# Side-chain swaps in a minibinder against a PIN domain protein

The surface this binder covers is a patch of helices and loops on a PIN domain-containing protein from the Terrabacteria group. It offers tyrosine rings, several asparagines and a few acidic side chains to a helical minibinder of 64 residues. All structures and binding effects here are computed rather than measured, and may be mistaken.

Target sequence: MILLMDTHTFIWYVTYDSKLSNPVTKLINDENNQIFLSIASIWEMGIKQSLGKLRFNLPLEMFITQQLNNNDFNVLDIKISHISVISQLPLHHRDPFDRMLIAQAIAENLPILSADTIFDAYPIQRLW

Starting binder: SREKLKAEHSEKIIRYIQRKQREGESIKPETLKNRLAILKENLDLLDPKSRKAAEELIEENEGQ

In the binder's first helix, Arg2, Leu5, Lys6 and His9 gather around target Tyr16, while Lys12 and Arg15 hydrogen-bond to the target's backbone. From the second helix, Arg35 reaches target Asn69, Asn70 and Asp72.

## Round 1: Lys6Met + Glu8Trp + Ile38Arg

Our calculations indicate that Lys6Met + Glu8Trp + Ile38Arg strongly disfavors complex formation. Binder Lys6 originally rests against target Tyr16, while binder Glu8 and Ile38 only graze the surface. The variant cannot be placed reliably, and no single swap can be blamed.

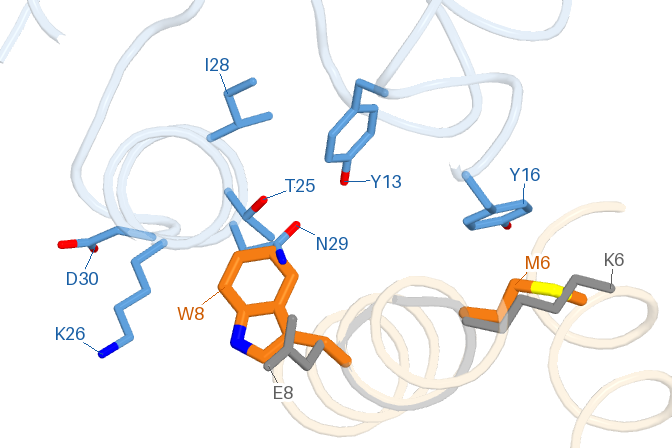
Glu8Trp and Lys6Met are overlaid on the earlier pose near target Tyr16, Thr25 and Asn29, with old side chains gray, new ones orange and target residues blue. Dashes in these pictures mark polar contacts in a single prediction; the discussion ignores those that don't recur across predictions.

## Round 2: His9Gln

His9Gln is predicted to fall far short of the starting design. Binder His9 lies against target Tyr16 and hydrogen-bonds to both it and target Asn71. Glutamine can also form hydrogen bonds, yet gives no dependable binding mode, suggesting that the ring's shape matters.

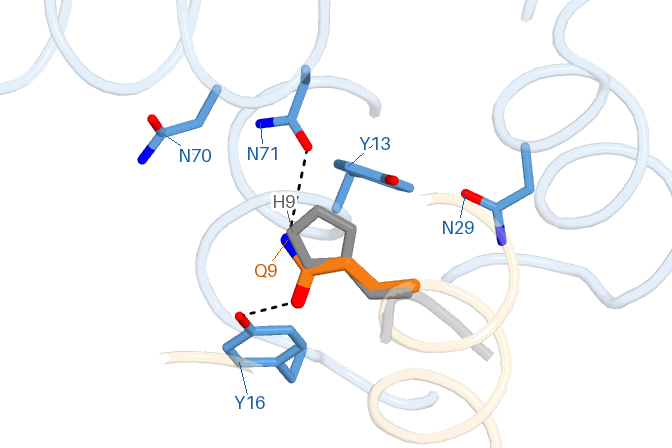
His9Gln is shown with target Tyr13, Tyr16 and Asn71.

## Round 3: Arg19Lys

Arg19Lys makes essentially no difference to modelled complex formation. The arginine only brushes target Glu31, and the lysine keeps the charge without a lasting contact, so little seems at stake. The starting design stays.

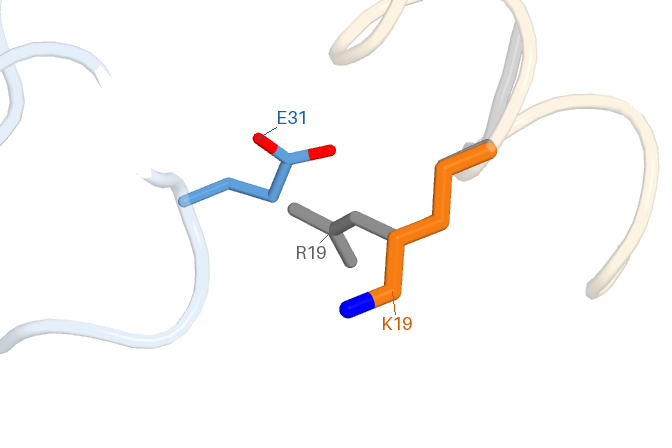
Arg19Lys is shown beside target Glu31.

## Round 4: Arg2His + Glu8Trp + Lys12Gln

Introduced into the binder, Arg2His + Glu8Trp + Lys12Gln severely compromises predicted affinity. Before the swaps, binder Arg2 leans on target Tyr16, and binder Lys12 bonds to the backbone of target Ile28. Afterward the binder's position is uncertain, perhaps through losing those contacts or through tryptophan's bulk.

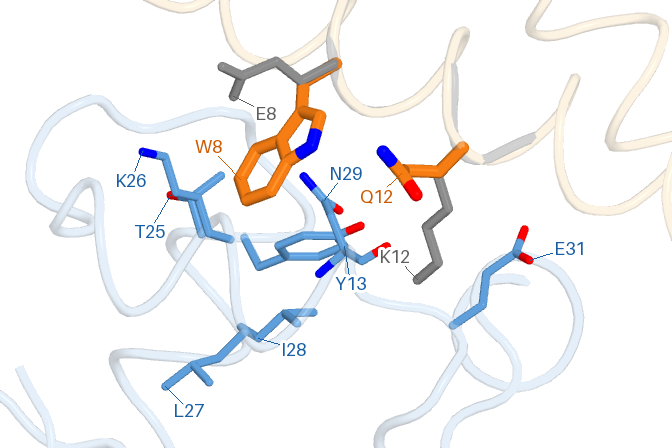
Lys12Gln and Glu8Trp are overlaid on the earlier pose near target Thr25, Ile28 and Asn29.

## Round 5: Leu5Met + Lys6Gly + Lys12Asn

The calculations indicate that Leu5Met + Lys6Gly + Lys12Asn heavily disfavors binding. All three original residues touch the target, around its Tyr16 or Asn29, and the variant finds no clear placement. Glycine may also loosen the helix, but these effects cannot be separated.

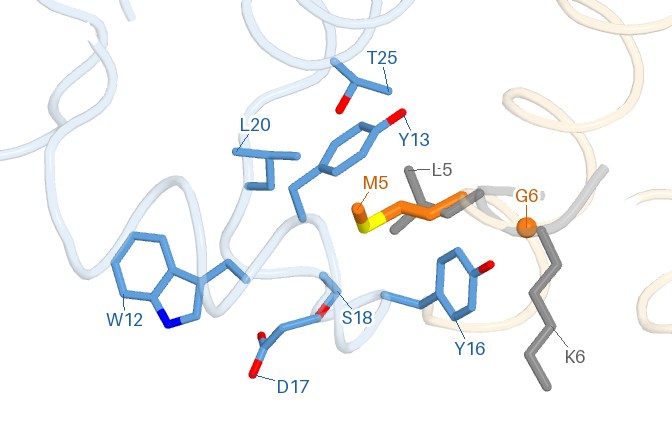
Leu5Met and Lys6Gly are shown with target Tyr16, Asp17 and Thr25.

## Round 6: Leu5Gly

Leu5Gly underperforms the best design so far in predicted binding. The leucine nestles against target Tyr16, Asp17 and Thr25, and without it the modelled complex becomes unreliable. Glycine probably sacrifices both nonpolar packing and helix stability.

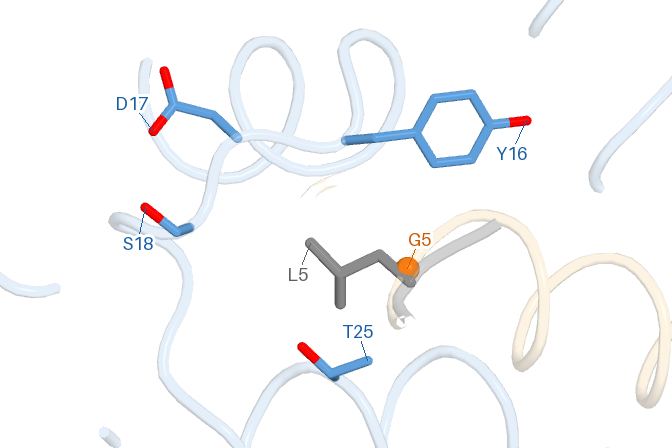
Leu5Gly is shown with target Tyr16, Asp17, Ser18 and Thr25.

## Round 7: Lys12Asn + Arg35Ala + Ile38Tyr

For Lys12Asn + Arg35Ala + Ile38Tyr, the computed consequence is a large loss in binding. Two long side chains that reach the target's backbone are shortened, and a ring is added at the edge of the interface. No trustworthy arrangement emerges to show which change matters.

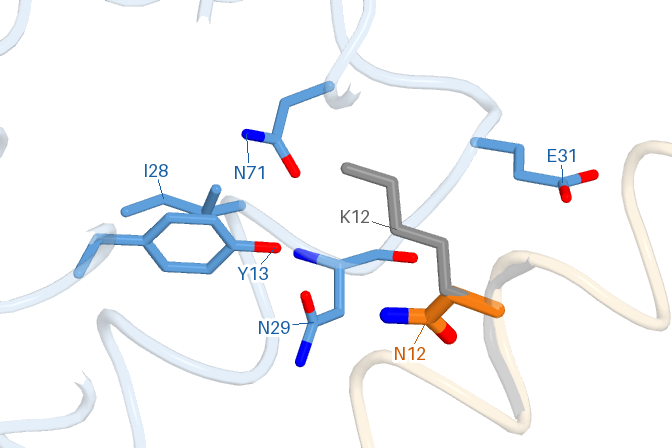
Lys12Asn is overlaid on the earlier pose near target Ile28, Asn29 and Asn71.

## Round 8: Ile38Tyr

Introduced alone, Ile38Tyr sharply reduces predicted affinity. The isoleucine only skims target Tyr16 and Asn70, yet tyrosine leaves the binder without a settled position, possibly because the ring lacks room. This swap could be enough to explain round 7.

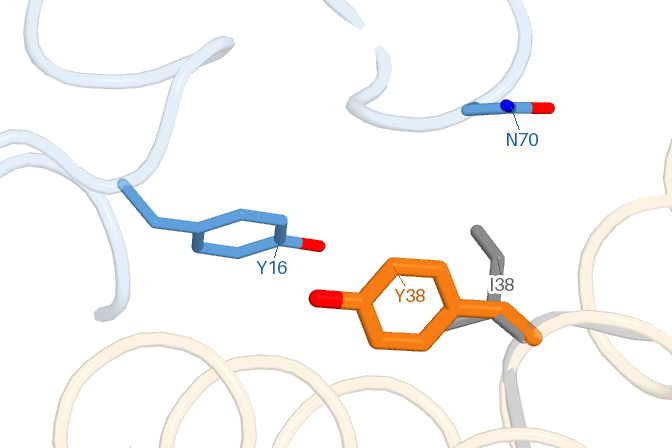
Ile38Tyr is overlaid on the earlier pose near target Tyr16 and Asn70.

## Round 9: Lys12Arg

Our calculations indicate that Lys12Arg is roughly neutral toward complex formation. Arginine still touches target Asn29, but trades the backbone bond at target Ile28 for bonds to target Tyr13 and the backbone of target Asn71. The exchange appears even, and lysine is retained.

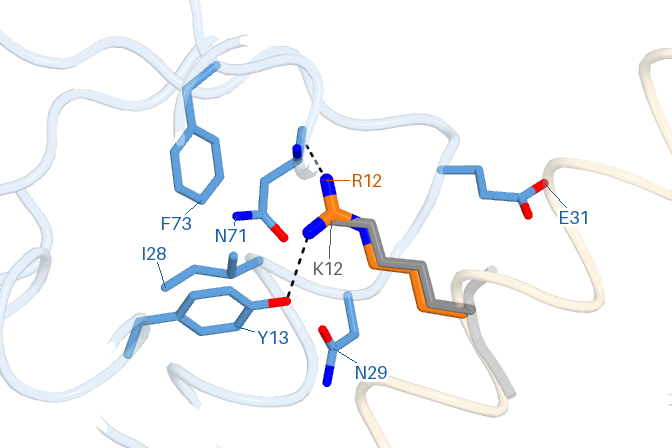
Lys12Arg is shown with target Tyr13, Ile28, Asn29 and Asn71.

## Round 10: Glu8Thr + Arg15Ile + Ile38Tyr

Glu8Thr + Arg15Ile + Ile38Tyr is predicted to trail the best design so far by a wide margin. Isoleucine cannot reproduce the bond from binder Arg15 to the backbone of target Asn29, and the variant's placement is unresolved. Since Ile38Tyr is costly alone, we learn little about the other swaps.

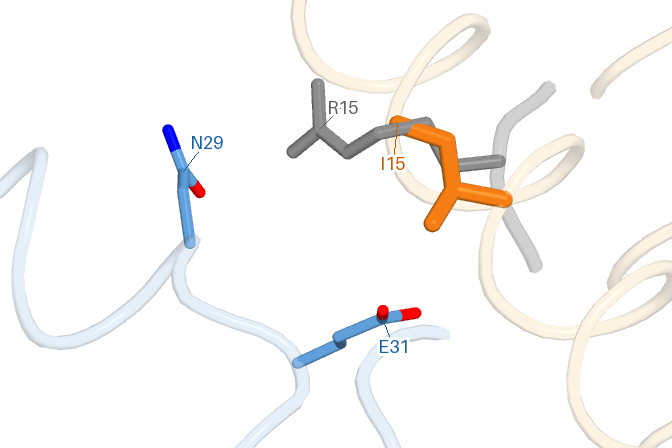
Arg15Ile is shown with target Asn29 and Glu31.

## Round 11: Arg35Val

For Arg35Val, the computed consequence is a large gain in complex formation, making this the best design so far. Valine gives up arginine's salt bridge to target Asp72 and its backbone bonds to target Asn69 and Asn70, keeping only the packing against Asn70.

Contacts appear elsewhere: binder His9 meets target Tyr13, binder Lys12 bonds to the backbone of target Asn71, and the binder's own Tyr16 settles on target Asp72. The smaller side chain may let the first helix seat more closely. A residue with attractive contacts can thus still be worth replacing.

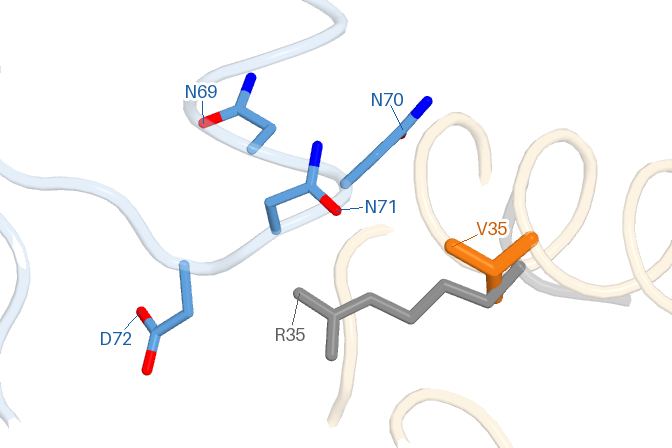
Arg35Val is shown with target Asn69, Asn70 and Asp72.

## Round 12: Lys4Ile + Tyr16Met + Glu55Gln

Introduced into the Val35 binder, Lys4Ile + Tyr16Met + Glu55Gln improves predicted affinity, and all three swaps are carried forward. Methionine lies against target Asp72 as the tyrosine did, and binder Lys20 gains a salt bridge to that aspartate. Binder Ile4 and Gln55 make no persistent target contact. The flexible methionine may make room for the lysine, but no swap is tested alone.

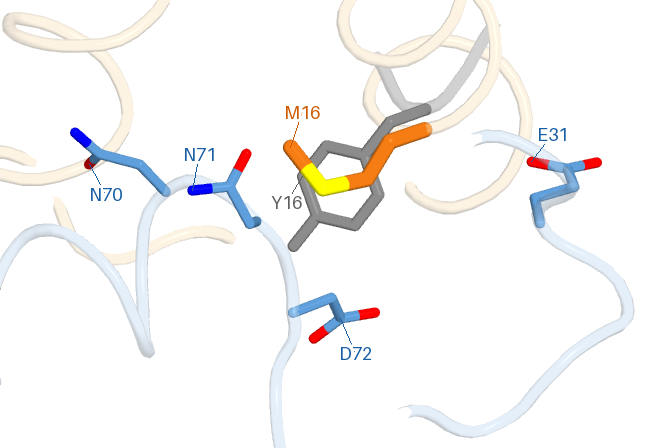
Binder swap Tyr16Met is shown with target Glu31, Asn71 and Asp72.

## Round 13: Leu5Phe

The calculations indicate that Leu5Phe disfavors complex formation relative to the round 12 design. The ring keeps contact with target Tyr16 and Thr25 and reaches target Tyr13 and Leu20, but loses target Asp17. These contacts do not clearly explain the decline, though leucine's shape may fit better.

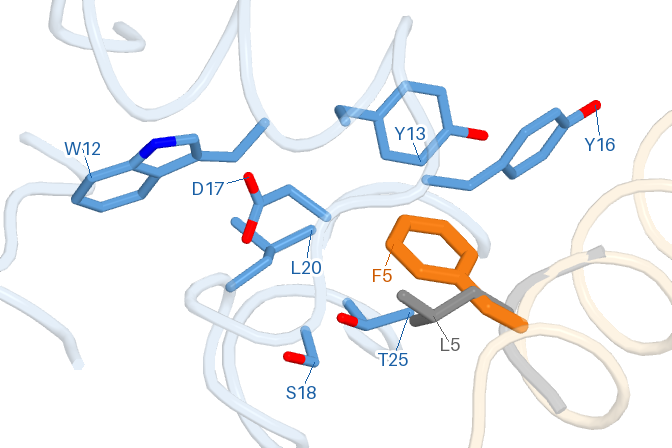
Leu5Phe is shown with target Tyr13, Tyr16, Asp17, Leu20 and Thr25.

## Round 14: His9Phe

His9Phe greatly underperforms the best design so far in the predictions. Histidine now touches target Tyr13 and Tyr16 while hydrogen-bonding to target Tyr16 and Asn71. Phenylalanine offers a ring without polar atoms and yields no convincing complex. Together with His9Gln, this suggests that the site needs both features.

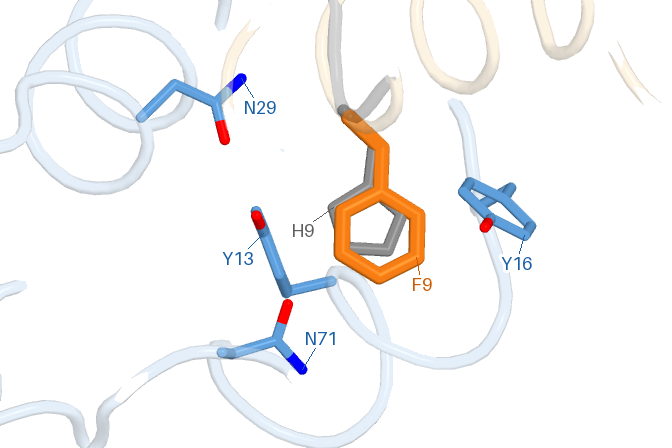
His9Phe is overlaid on the earlier pose near target Tyr13, Tyr16 and Asn71.

## Round 15: Arg2Tyr + His9Val + Met16Tyr

Arg2Tyr + His9Val + Met16Tyr brings a large loss in modelled binding. The swaps alter residues touching target Tyr16, Asn71 and Asp72, and the binder's orientation becomes doubtful. Removing the histidine is a likely cause given earlier rounds, although the other swaps may contribute.

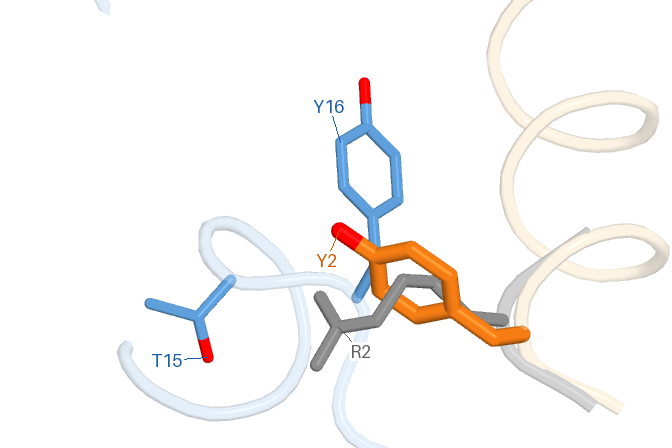
Arg2Tyr is overlaid on the earlier pose near target Thr15 and Tyr16.

## Round 16: Glu3Asp

Introduced into the binder, Glu3Asp leaves expected affinity about the same. Neither acidic side chain holds a contact with the target, which fits the result. The swap is not kept.

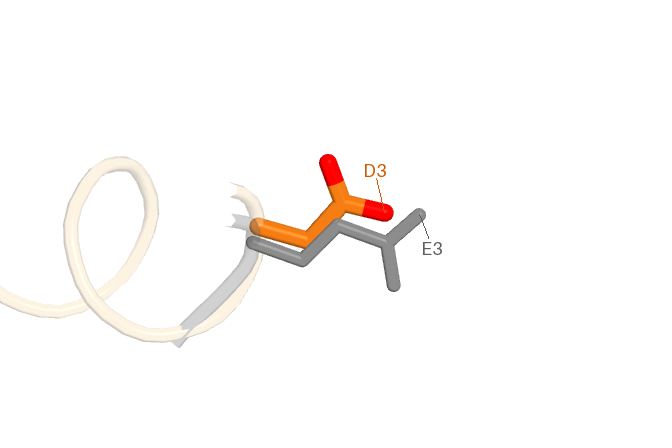
Glu3Asp is shown with no target residue near enough to draw.

## What this target wants from a binder

The best design overall comes from round 12. It carries Lys4Ile + Tyr16Met + Arg35Val + Glu55Gln, has a confidently modelled interface, and is predicted to bind far better than the start.

Final binder: SREILKAEHSEKIIRMIQRKQREGESIKPETLKNVLAILKENLDLLDPKSRKAAQELIEENEGQ

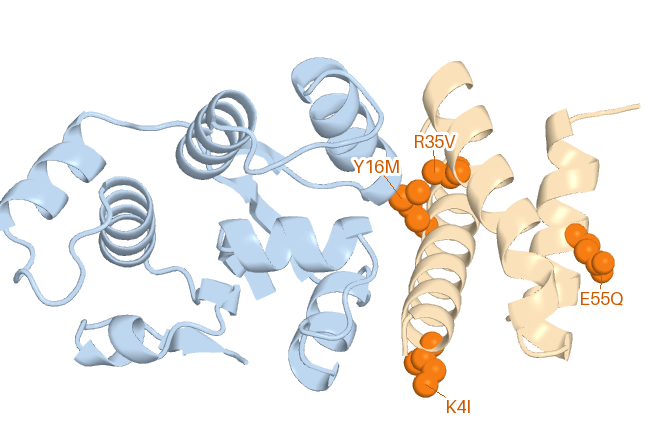
The final complex shows the target in pale blue and the binder in pale orange, with side chains that differ from the start as orange spheres.

The predictions favor a first helix anchored around target Tyr16, with leucine at binder position 5 and histidine's small polar ring at position 9, flanked by binder Arg2 and Lys6. Binder position 12 suits a long, positive hydrogen-bond donor, either lysine or arginine, and binder Arg15 supplies a further bond to the target's backbone.

Complementary charges surround this core in the final model. Binder Glu8 pairs with target Lys26, binder Arg19 with target Glu31 and Asp72, and binder Lys20 with target Asp72, where binder Met16 also rests. Their individual contributions remain uncertain.

On the binder's second helix, the predictions favor compact nonpolar side chains near target Asn70: valine over arginine at position 35, and isoleucine over tyrosine at 38. They also argue against glycine or phenylalanine at binder position 5, and against giving up either the ring or the hydrogen bonds of binder His9.